The target is nucleoid-associated protein F4038_02990 from the Terrabacteria group, or possibly one domain of it: MFRPARSNKTRGQGVAGAGGFSPDMLRRAQELQTQLAEAQDELKEATVEASVGGGVVSVRLGGDHKLREVTIDPDVVDPDDTEMLQDLILAAVNEAQDRLEEMQQERMSGLTDGLSLPGLQ

The starting design is an 82-residue minibinder: SEVERAAGEVGARVIDLRRAAKAAQAGGRPLTPREKRRLLREVRRIERAIRRLRRVANPPAEQRLDSAARILDRVEAAIRAS

The predicted pose of the binder on its target:
């Protein structure tokens, strides 16, 4: 008949608070911080796309604000009209930045709306 | 939004008009008067669409419409010079 020596005590970990900060509340707070960190990492790796001119210029933009891909239809590459291509590229990149900001705000807003820290409710 | 999507569609129409104008000039020949009239009718239709959308545009739609209008002006000039 043998019982583990630590069956009723995890002394280095057991904080028996009377009411303010229980081990459950601390664990939930740590879980929430882990969820936030994972969401932020996912945002960095996420990409958005923007297309202009019916698809003649498209870009893919990462959460780190770096372009990952640019595609240009040869029909809009004209040495005698570079201003058209410049306008299309500017429009595509600016729209991709706007979409990235919207995506990041929506994802962070959804996370913060669902957050509930123990003792701070 | 609906107005932003419609502004993007106007941009696509301008590019399609340019393609039609270049196709009509295949081989480098000038546009016929009939071809020129057809293309300029589409220019005017797009200009009217831009004016209507500007009345209800938010800032992102305004940017798309401004870009479309600049390209349309260059396309129109090329049609008239042909």
């Amino acid at each position: 008949m043998f019982r583990p020596a630590r069956s009723n005590k995890t002394r280095g970990q057991g904080v028996a608070g009377a009411g303010g900060f229980s081990p459950d509340m601390l664990r939930r707070a740590q879980e929430l911080q882990t969820q936030l960190a994972e969401a932020q990492d996912e945002l960095k790796e996420a990409t958005v796309e923007a297309s202009v001119g019916g698809g003649v210029v498209s870009v893919r933009l990462g959460g780190d604000h770096k372009l990952r891909e640019v595609t240009i239809d040869p029909d809009v590459v004209d040495p005698d009209d570079t201003e058209m291509l410049q306008d299309l590229i500017l429009a595509a990149v600016n729209e991709a930045q706007d979409r990235l900001e919207e995506m990041q705000q929506e994802r962070m807003s959804g996370l913060t709306d669902g957050l509930s820290l123990p003792g701070l409710q | 939004s609906e107005v932003e999507r419609a502004a993007g569609e106007v941009g696509a129409r301008v590019i399609d008009l340019r393609r039609a104008a270049k196709a009509a000039q295949a081989g480098g020949r000038p546009l016929t008067p009939r071809e020129k009239r057809r293309l300029l009718r589409e220019v005017r239709r797009i200009e009217r669409a831009i004016r209507r959308l500007r009345r209800v545009a938010n800032p992102p739609a305004e940017q798309r419409l401004d870009s479309a209008a600049r390209i349309l002006d260059r396309v129109e000039a090329a049609i008239r010079a042909s």

The target site has a nonpolar patch, formed by Gly53, Val56, Val76, Met84 and Leu88, among many acidic residues. These include Asp73, Asp75, Asp78 and Asp81 in a loop, and the helical residues Glu83, Asp87, Glu95 and Glu102. The binder meets this surface with its first and third helices. All structures and binding outcomes here are computer predictions, not measurements.

The first trial puts tyrosine in place of Arg19, a residue on the binder's first helix that forms salt bridges with the target's Asp73 and Asp75. Predicted affinity decreases. The variant cannot be placed reliably on the target, but the likely cost is the loss of a positive charge beside the acidic loop.

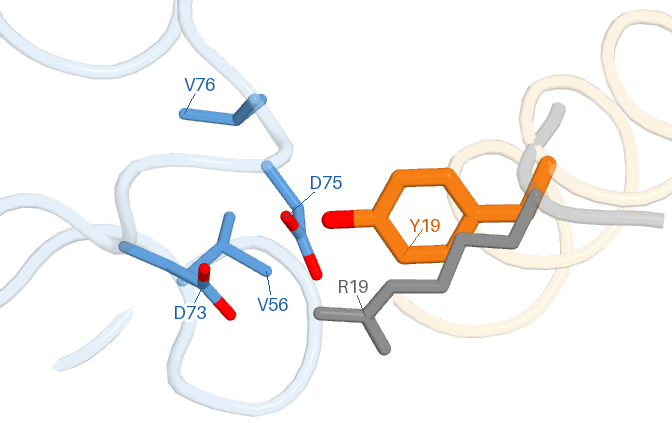
Tyrosine (orange) in place of Arg19 (gray), with target residues Val56, Asp73, Asp75 and Val76 in blue. These views use one predicted model apiece and draw its polar contacts as dashes; a bond that most other predictions lack is treated as absent in the text.

Again from the starting design comes glutamine in place of Ala12, a first-helix residue that grazes the target's Gly53 and Gly54. This variant is predicted to bind more weakly, and its position is uncertain. Glycines let a helix approach the backbone closely, so there may be little room for a longer side chain.

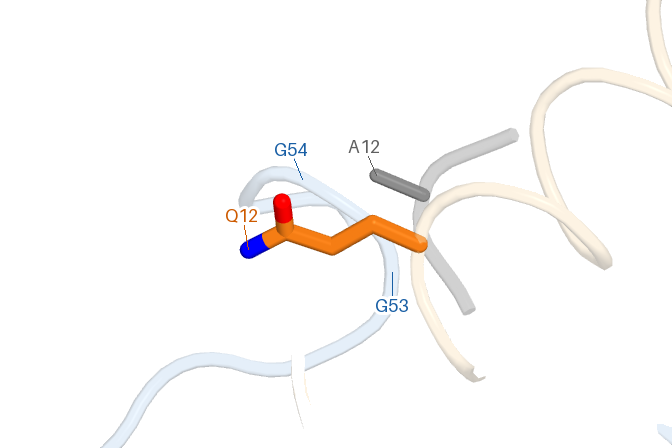
Glutamine in place of Ala12, beside target residues Gly53 and Gly54.

The next trial combines leucine in place of Ile15 with glutamate in place of Arg19. Ile15, on the first helix, rests against the target's Gly53, Val56, Val76 and Leu88, while Arg19 pairs with its Asp73 and Asp75. Predicted affinity decreases sharply, with no dependable structure. Glutamate probably repels the aspartates, though this trial cannot separate the two mutations.

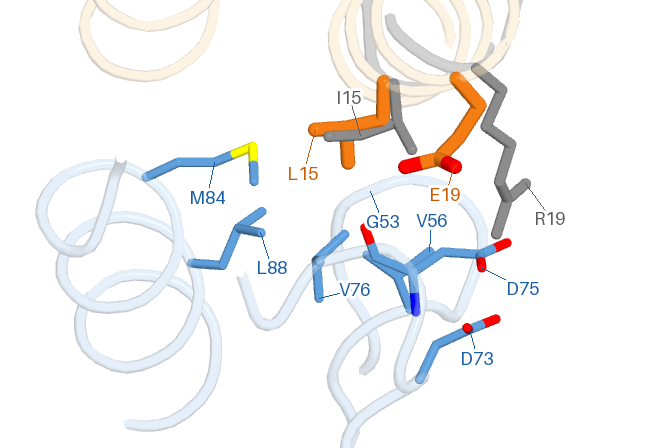
Leucine in place of Ile15 and glutamate in place of Arg19, overlaid on the earlier pose near target Val56, Asp73, Asp75 and Leu88.

Tyrosine in place of Arg18 changes a first-helix residue that hydrogen-bonds to the target's Asp75 backbone, pairs with its Asp78 and lies against its Met84. The mutation is predicted to strengthen binding, giving the best design so far. The ring contacts target Val76 and Met84. Covering this nonpolar surface seems to outweigh the lost polar contacts, which include a salt bridge from binder Arg74 to target Asp81.

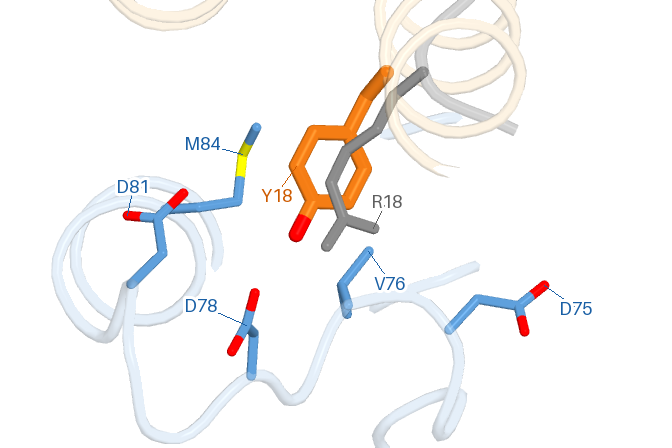
Tyrosine in place of Arg18, with target Asp75, Val76, Asp78 and Met84.

Lysine in place of Tyr18 then exchanges the ring lying on target Val76 and Met84 for a flexible, charged chain. Predicted affinity decreases, so tyrosine stays. Lysine still touches Met84 and forms salt bridges with target Asp78 and Asp81. Exposed charge pairs compete with water, which may make them worth less here than aromatic packing.

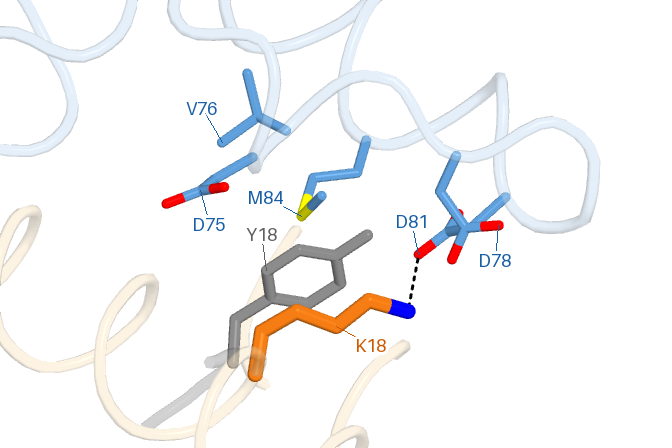
Lysine in place of Tyr18, with target Val76, Asp78, Asp81 and Met84.

Another trial pairs glutamate in place of Arg19 with valine in place of Arg64. Arg19 bridges to target Asp73 and Asp75, while Arg64, on the third helix, pairs with target Glu95 close to target Arg99. The variant is predicted to bind far more weakly, and its contacts are uncertain. Both mutations remove positive charge facing acidic residues, so either could contribute.

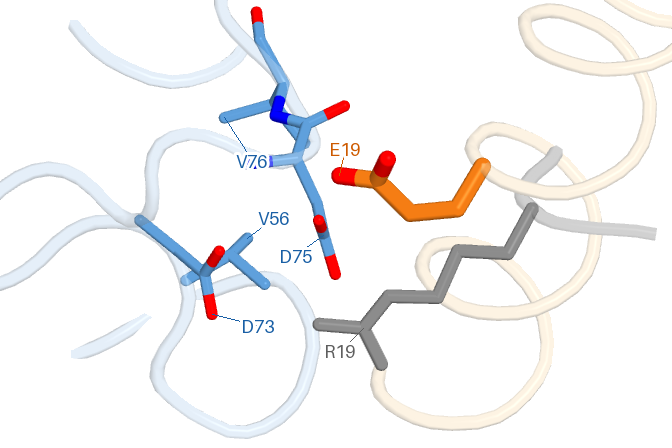
Glutamate in place of Arg19, overlaid on the earlier pose near target Asp73 and Asp75.

Histidine in place of Lys22 alters a first-helix residue that forms a salt bridge with target Asp78. Predicted affinity decreases greatly, and no trustworthy arrangement emerges. Histidine is shorter and mostly uncharged at neutral pH, so it probably offers the acidic loop less attraction.

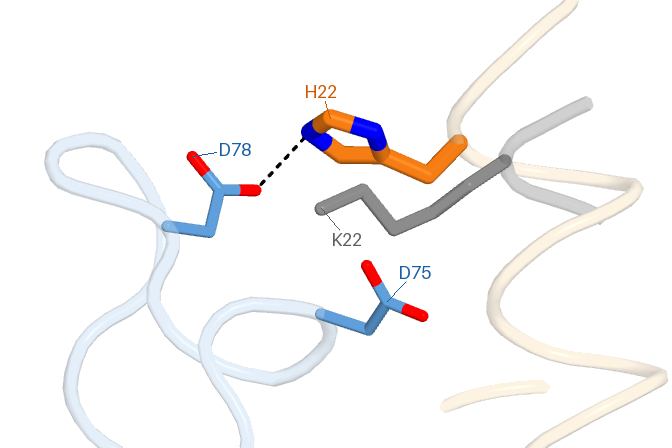
Histidine in place of Lys22, near target Asp75 and Asp78.

Tyrosine in place of Ala12 returns to the light contact with target Gly53 and Gly54. This is predicted to weaken binding severely. The bound structure is unresolved, but the result, like that for glutamine, suggests a space that suits only a small residue.

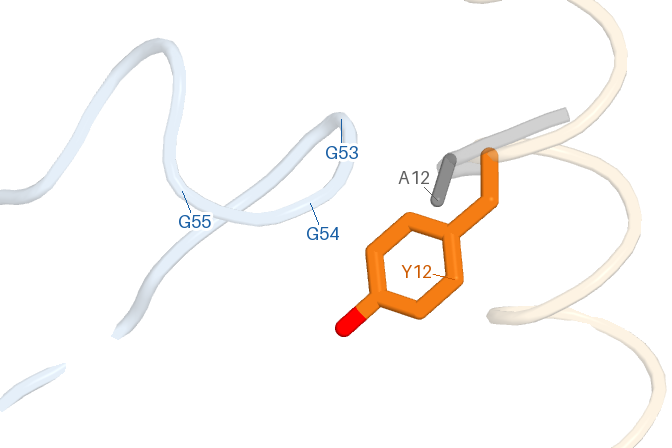
Tyrosine in place of Ala12, beside target Gly53, Gly54 and Gly55.

Next comes phenylalanine in place of Ile15, which in the best design so far touches target Gly53, Val56 and Leu88. A large decrease in predicted affinity follows, with no reliable placement. Phenylalanine is also hydrophobic, but its broad, rigid ring may not fit where isoleucine sits.

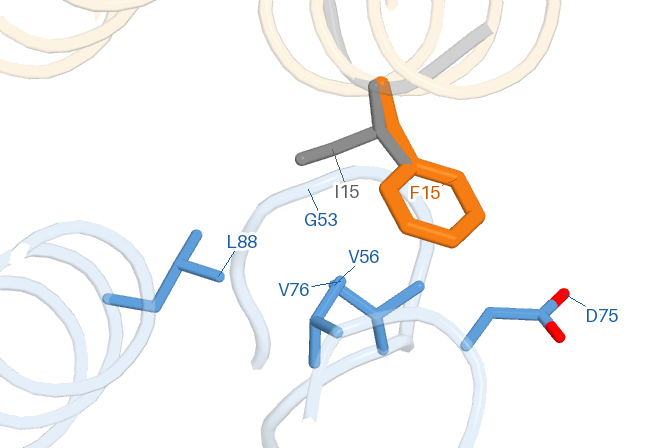
Phenylalanine in place of Ile15, overlaid on the earlier pose near target Gly53, Val56, Val76 and Leu88.

On the third helix, glutamate in place of Arg74 changes a residue that lies along target Glu83 and forms salt bridges with it and Asp87. The variant is predicted to bind much more weakly. Its geometry is uncertain, but reversing the charge presumably turns attraction into repulsion.

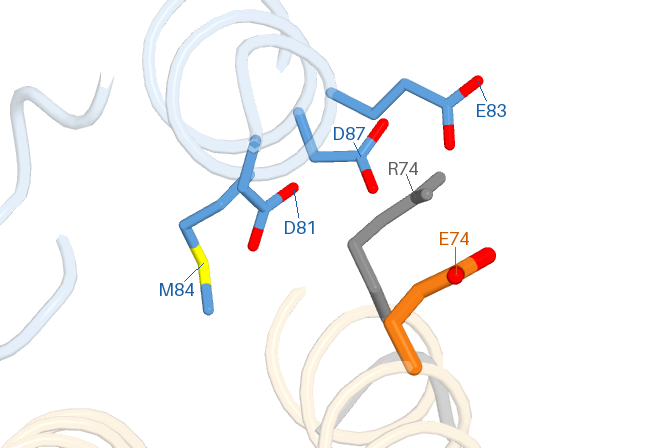
Glutamate in place of Arg74, overlaid on the earlier pose near target Asp81, Glu83 and Asp87.

Two third-helix mutations come together: arginine in place of Pro60 and threonine in place of Ser67. The old residues only brush target Glu102 and Ala91, respectively. Predicted affinity increases, and both mutations join Tyr18 in the best design so far. Arg60 rests on target Glu95 and pairs with Glu102, despite the target's nearby Arg99, while Thr67, with its extra methyl group, settles against Ala91. Either change, or both, could explain the gain.

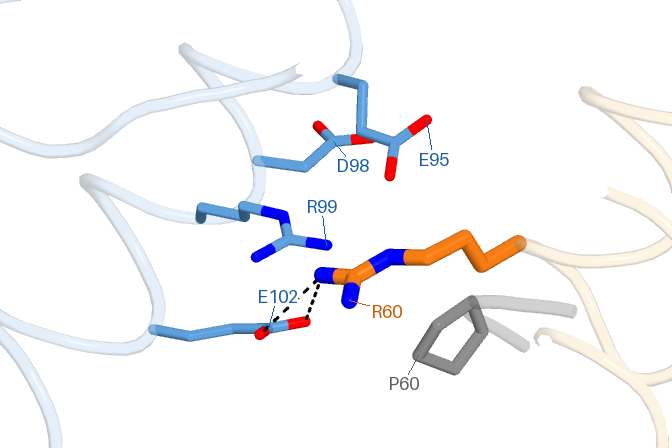
Arginine in place of Pro60, with target Glu95, Asp98, Arg99 and Glu102.

Valine in place of Lys22 alters a residue that has no persistent target contact in this design. Predicted affinity decreases steeply. Valine has no lasting partner either, so the contacts do not explain the result. Lysine may attract the acidic loop from a distance, and valine is also less favorable in a helix.

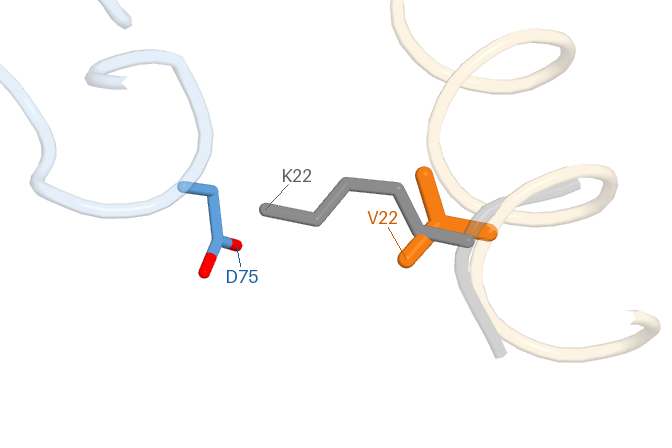
Valine in place of Lys22, near target Asp75.

Glutamine in place of Val75 changes a third-helix binder residue that likewise lacks a consistent target contact. The variant is predicted to bind more tightly and becomes the best design so far. Gln75 only skims target Met84, but binder Tyr18 gains a hydrogen bond to target Asp78. The benefit may therefore be indirect, through a small adjustment of the interface.

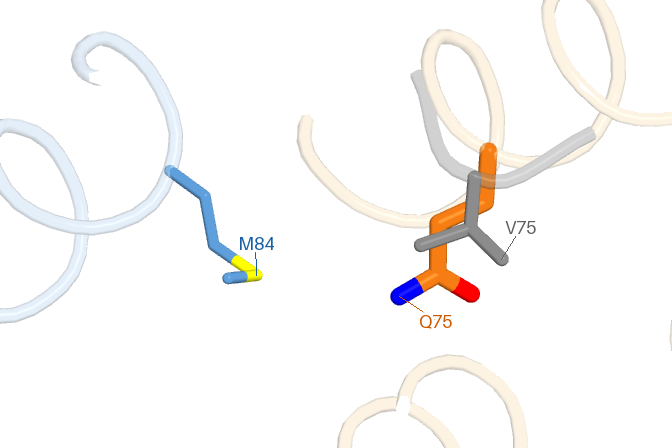
Glutamine in place of Val75, near target Met84.

Leucine in place of Ile15 is now tried alone, at the contact with target Gly53, Val56, Val76 and Leu88. It is predicted to weaken binding greatly. Leucine keeps Gly53 and Val56 but loses Val76 and Leu88. The two side chains have the same atoms and differ in where they branch, which points to shape as the cause.

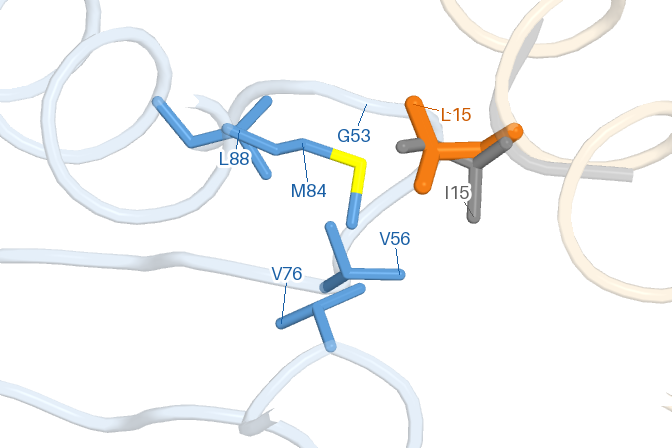
Leucine in place of Ile15, with target Gly53, Val56, Val76 and Leu88.

Tyrosine in place of Arg19 is tried on the best design so far, where the arginine still pairs with target Asp73 and Asp75. Predicted affinity decreases again. The ring lies against target Asp75 and Val76, binder Ile15 trades target Val76 for Met84, and binder Tyr18 loses its hydrogen bond to Asp78. The new packing apparently cannot repay these losses and the missing salt bridges, although the same substitution helps at neighboring position 18.

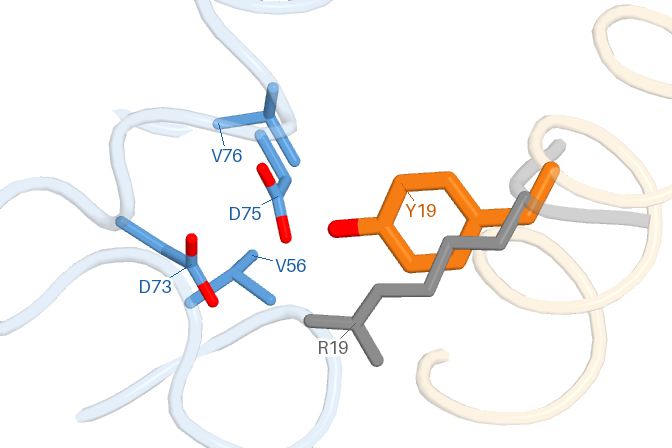
Tyrosine in place of Arg19, with target Val56, Asp73, Asp75 and Val76.

Asparagine in place of Ile15 brings an amide to the contact with target Gly53, Val56, Val76 and Leu88. This variant is predicted to bind far more weakly and has no well-defined bound position. Burying a polar group against nonpolar surface probably costs hydrogen bonds to water without replacing them.

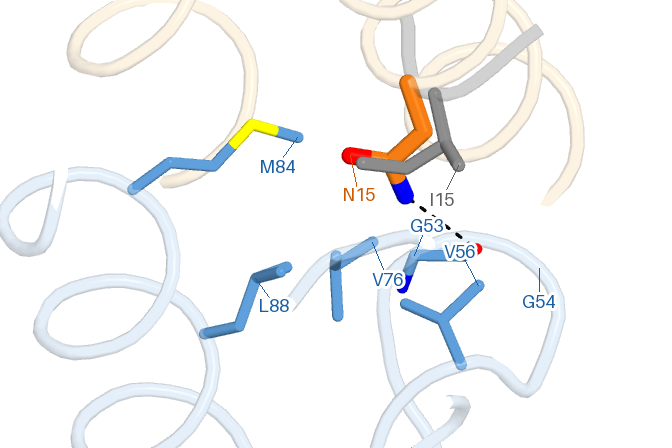
Asparagine in place of Ile15, with target Gly53, Val56, Val76 and Leu88.

Tyrosine in place of Gln75 enlarges the binder residue at the edge of target Met84. Predicted affinity decreases, so glutamine stays. The ring finds no stable target contact, and the hydrogen bond from binder Tyr18 to target Asp78 disappears. With the valine result, this suggests that glutamine helps support that bond.

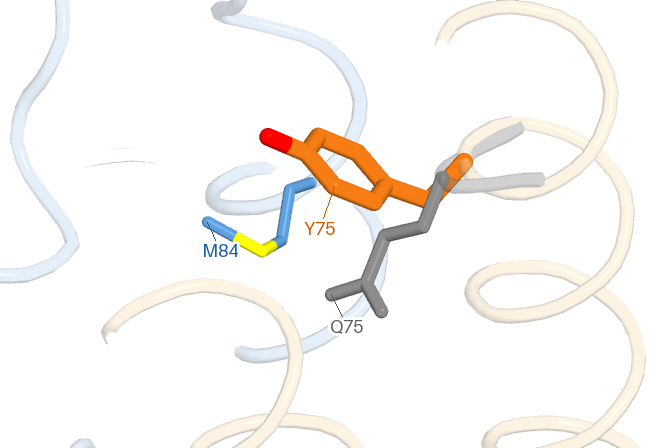
Tyrosine in place of Gln75, near target Met84.

Asparagine in place of Arg60 is combined with asparagine in place of Arg70, both on the third helix. Arg60 contacts target Glu95 and Glu102, and Arg70 forms a salt bridge with target Asp87. Together the mutations are predicted to weaken binding. The shorter, neutral side chains scarcely reach Glu102 and Asp87. Lost salt bridges are the likely cause, though each mutation's share is unknown.

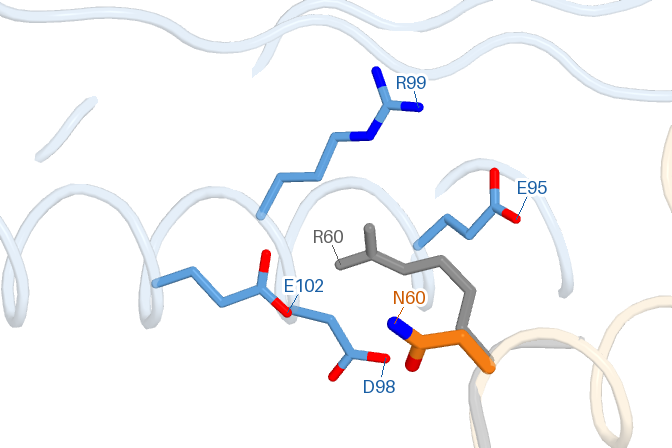
Asparagine in place of Arg60, with target Glu95, Asp98, Arg99 and Glu102.

Glutamate in place of Ile15 changes the side chain nestled against target Gly53, Val56, Val76 and Leu88. Predicted affinity decreases sharply, leaving no credible bound structure. A carboxylate is probably costly to bury on this patch, and the surrounding acidic residues may repel it too.

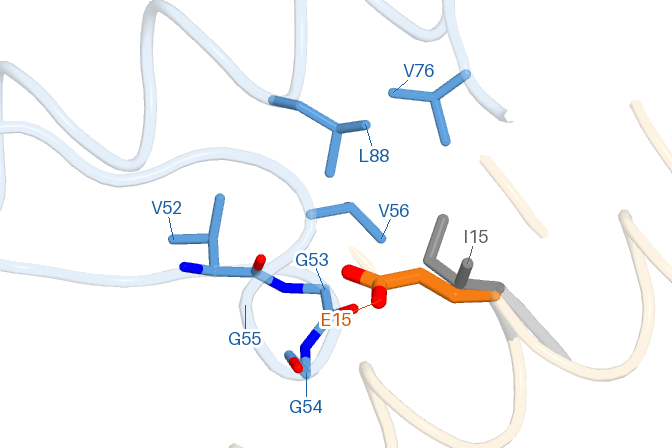
Glutamate in place of Ile15, overlaid on the earlier pose near target Gly53, Val56, Val76 and Leu88.

The best design overall carries tyrosine in place of Arg18, arginine in place of Pro60, threonine in place of Ser67 and glutamine in place of Val75. It is predicted to bind far more tightly than the start, with a confidently modelled interface. Its sequence is: SEVERAAGEVGARVIDLYRAAKAAQAGGRPLTPREKRRLLREVRRIERAIRRLRRVANPRAEQRLDTAARILDRQEAAIRAS

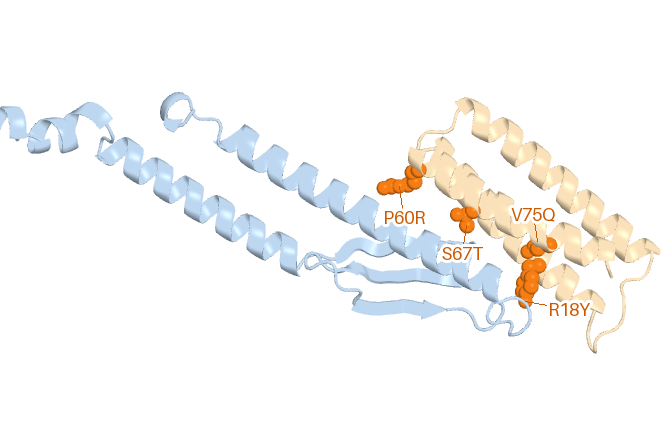
The final complex, with the target pale blue, the binder pale orange and the side chains that differ from the start as orange spheres.

Against this target, the predictions favor a closely fitted nonpolar center surrounded by positive charge. On the binder, position 15 is best served by isoleucine, with leucine, phenylalanine, asparagine and glutamate all far behind. Binder Tyr18 covers target Met84 and hydrogen-bonds to Asp78, perhaps helped by binder Gln75, and is preferred to arginine or lysine. Binder Ile71, which is never varied, lies against target Met84, Asp87 and Leu88, and binder Thr67 extends the packing to Ala91.

Around that center, the predictions favor long, basic side chains. The binder's Arg19 meets the target's Asp73 and Asp75, its Lys22 pairs with Asp78 in the final model, and its Arg74 meets Glu83 and Asp87. Binder Arg60, Arg64 and Arg70 pair with target Glu102, Glu95 and Asp87, respectively, although they, like Thr67, are tested only in paired mutations. The changes to avoid are added bulk at position 12, a different shape or polarity at 15, loss of positive charge at 19 or 22, and acidic side chains facing the target's own.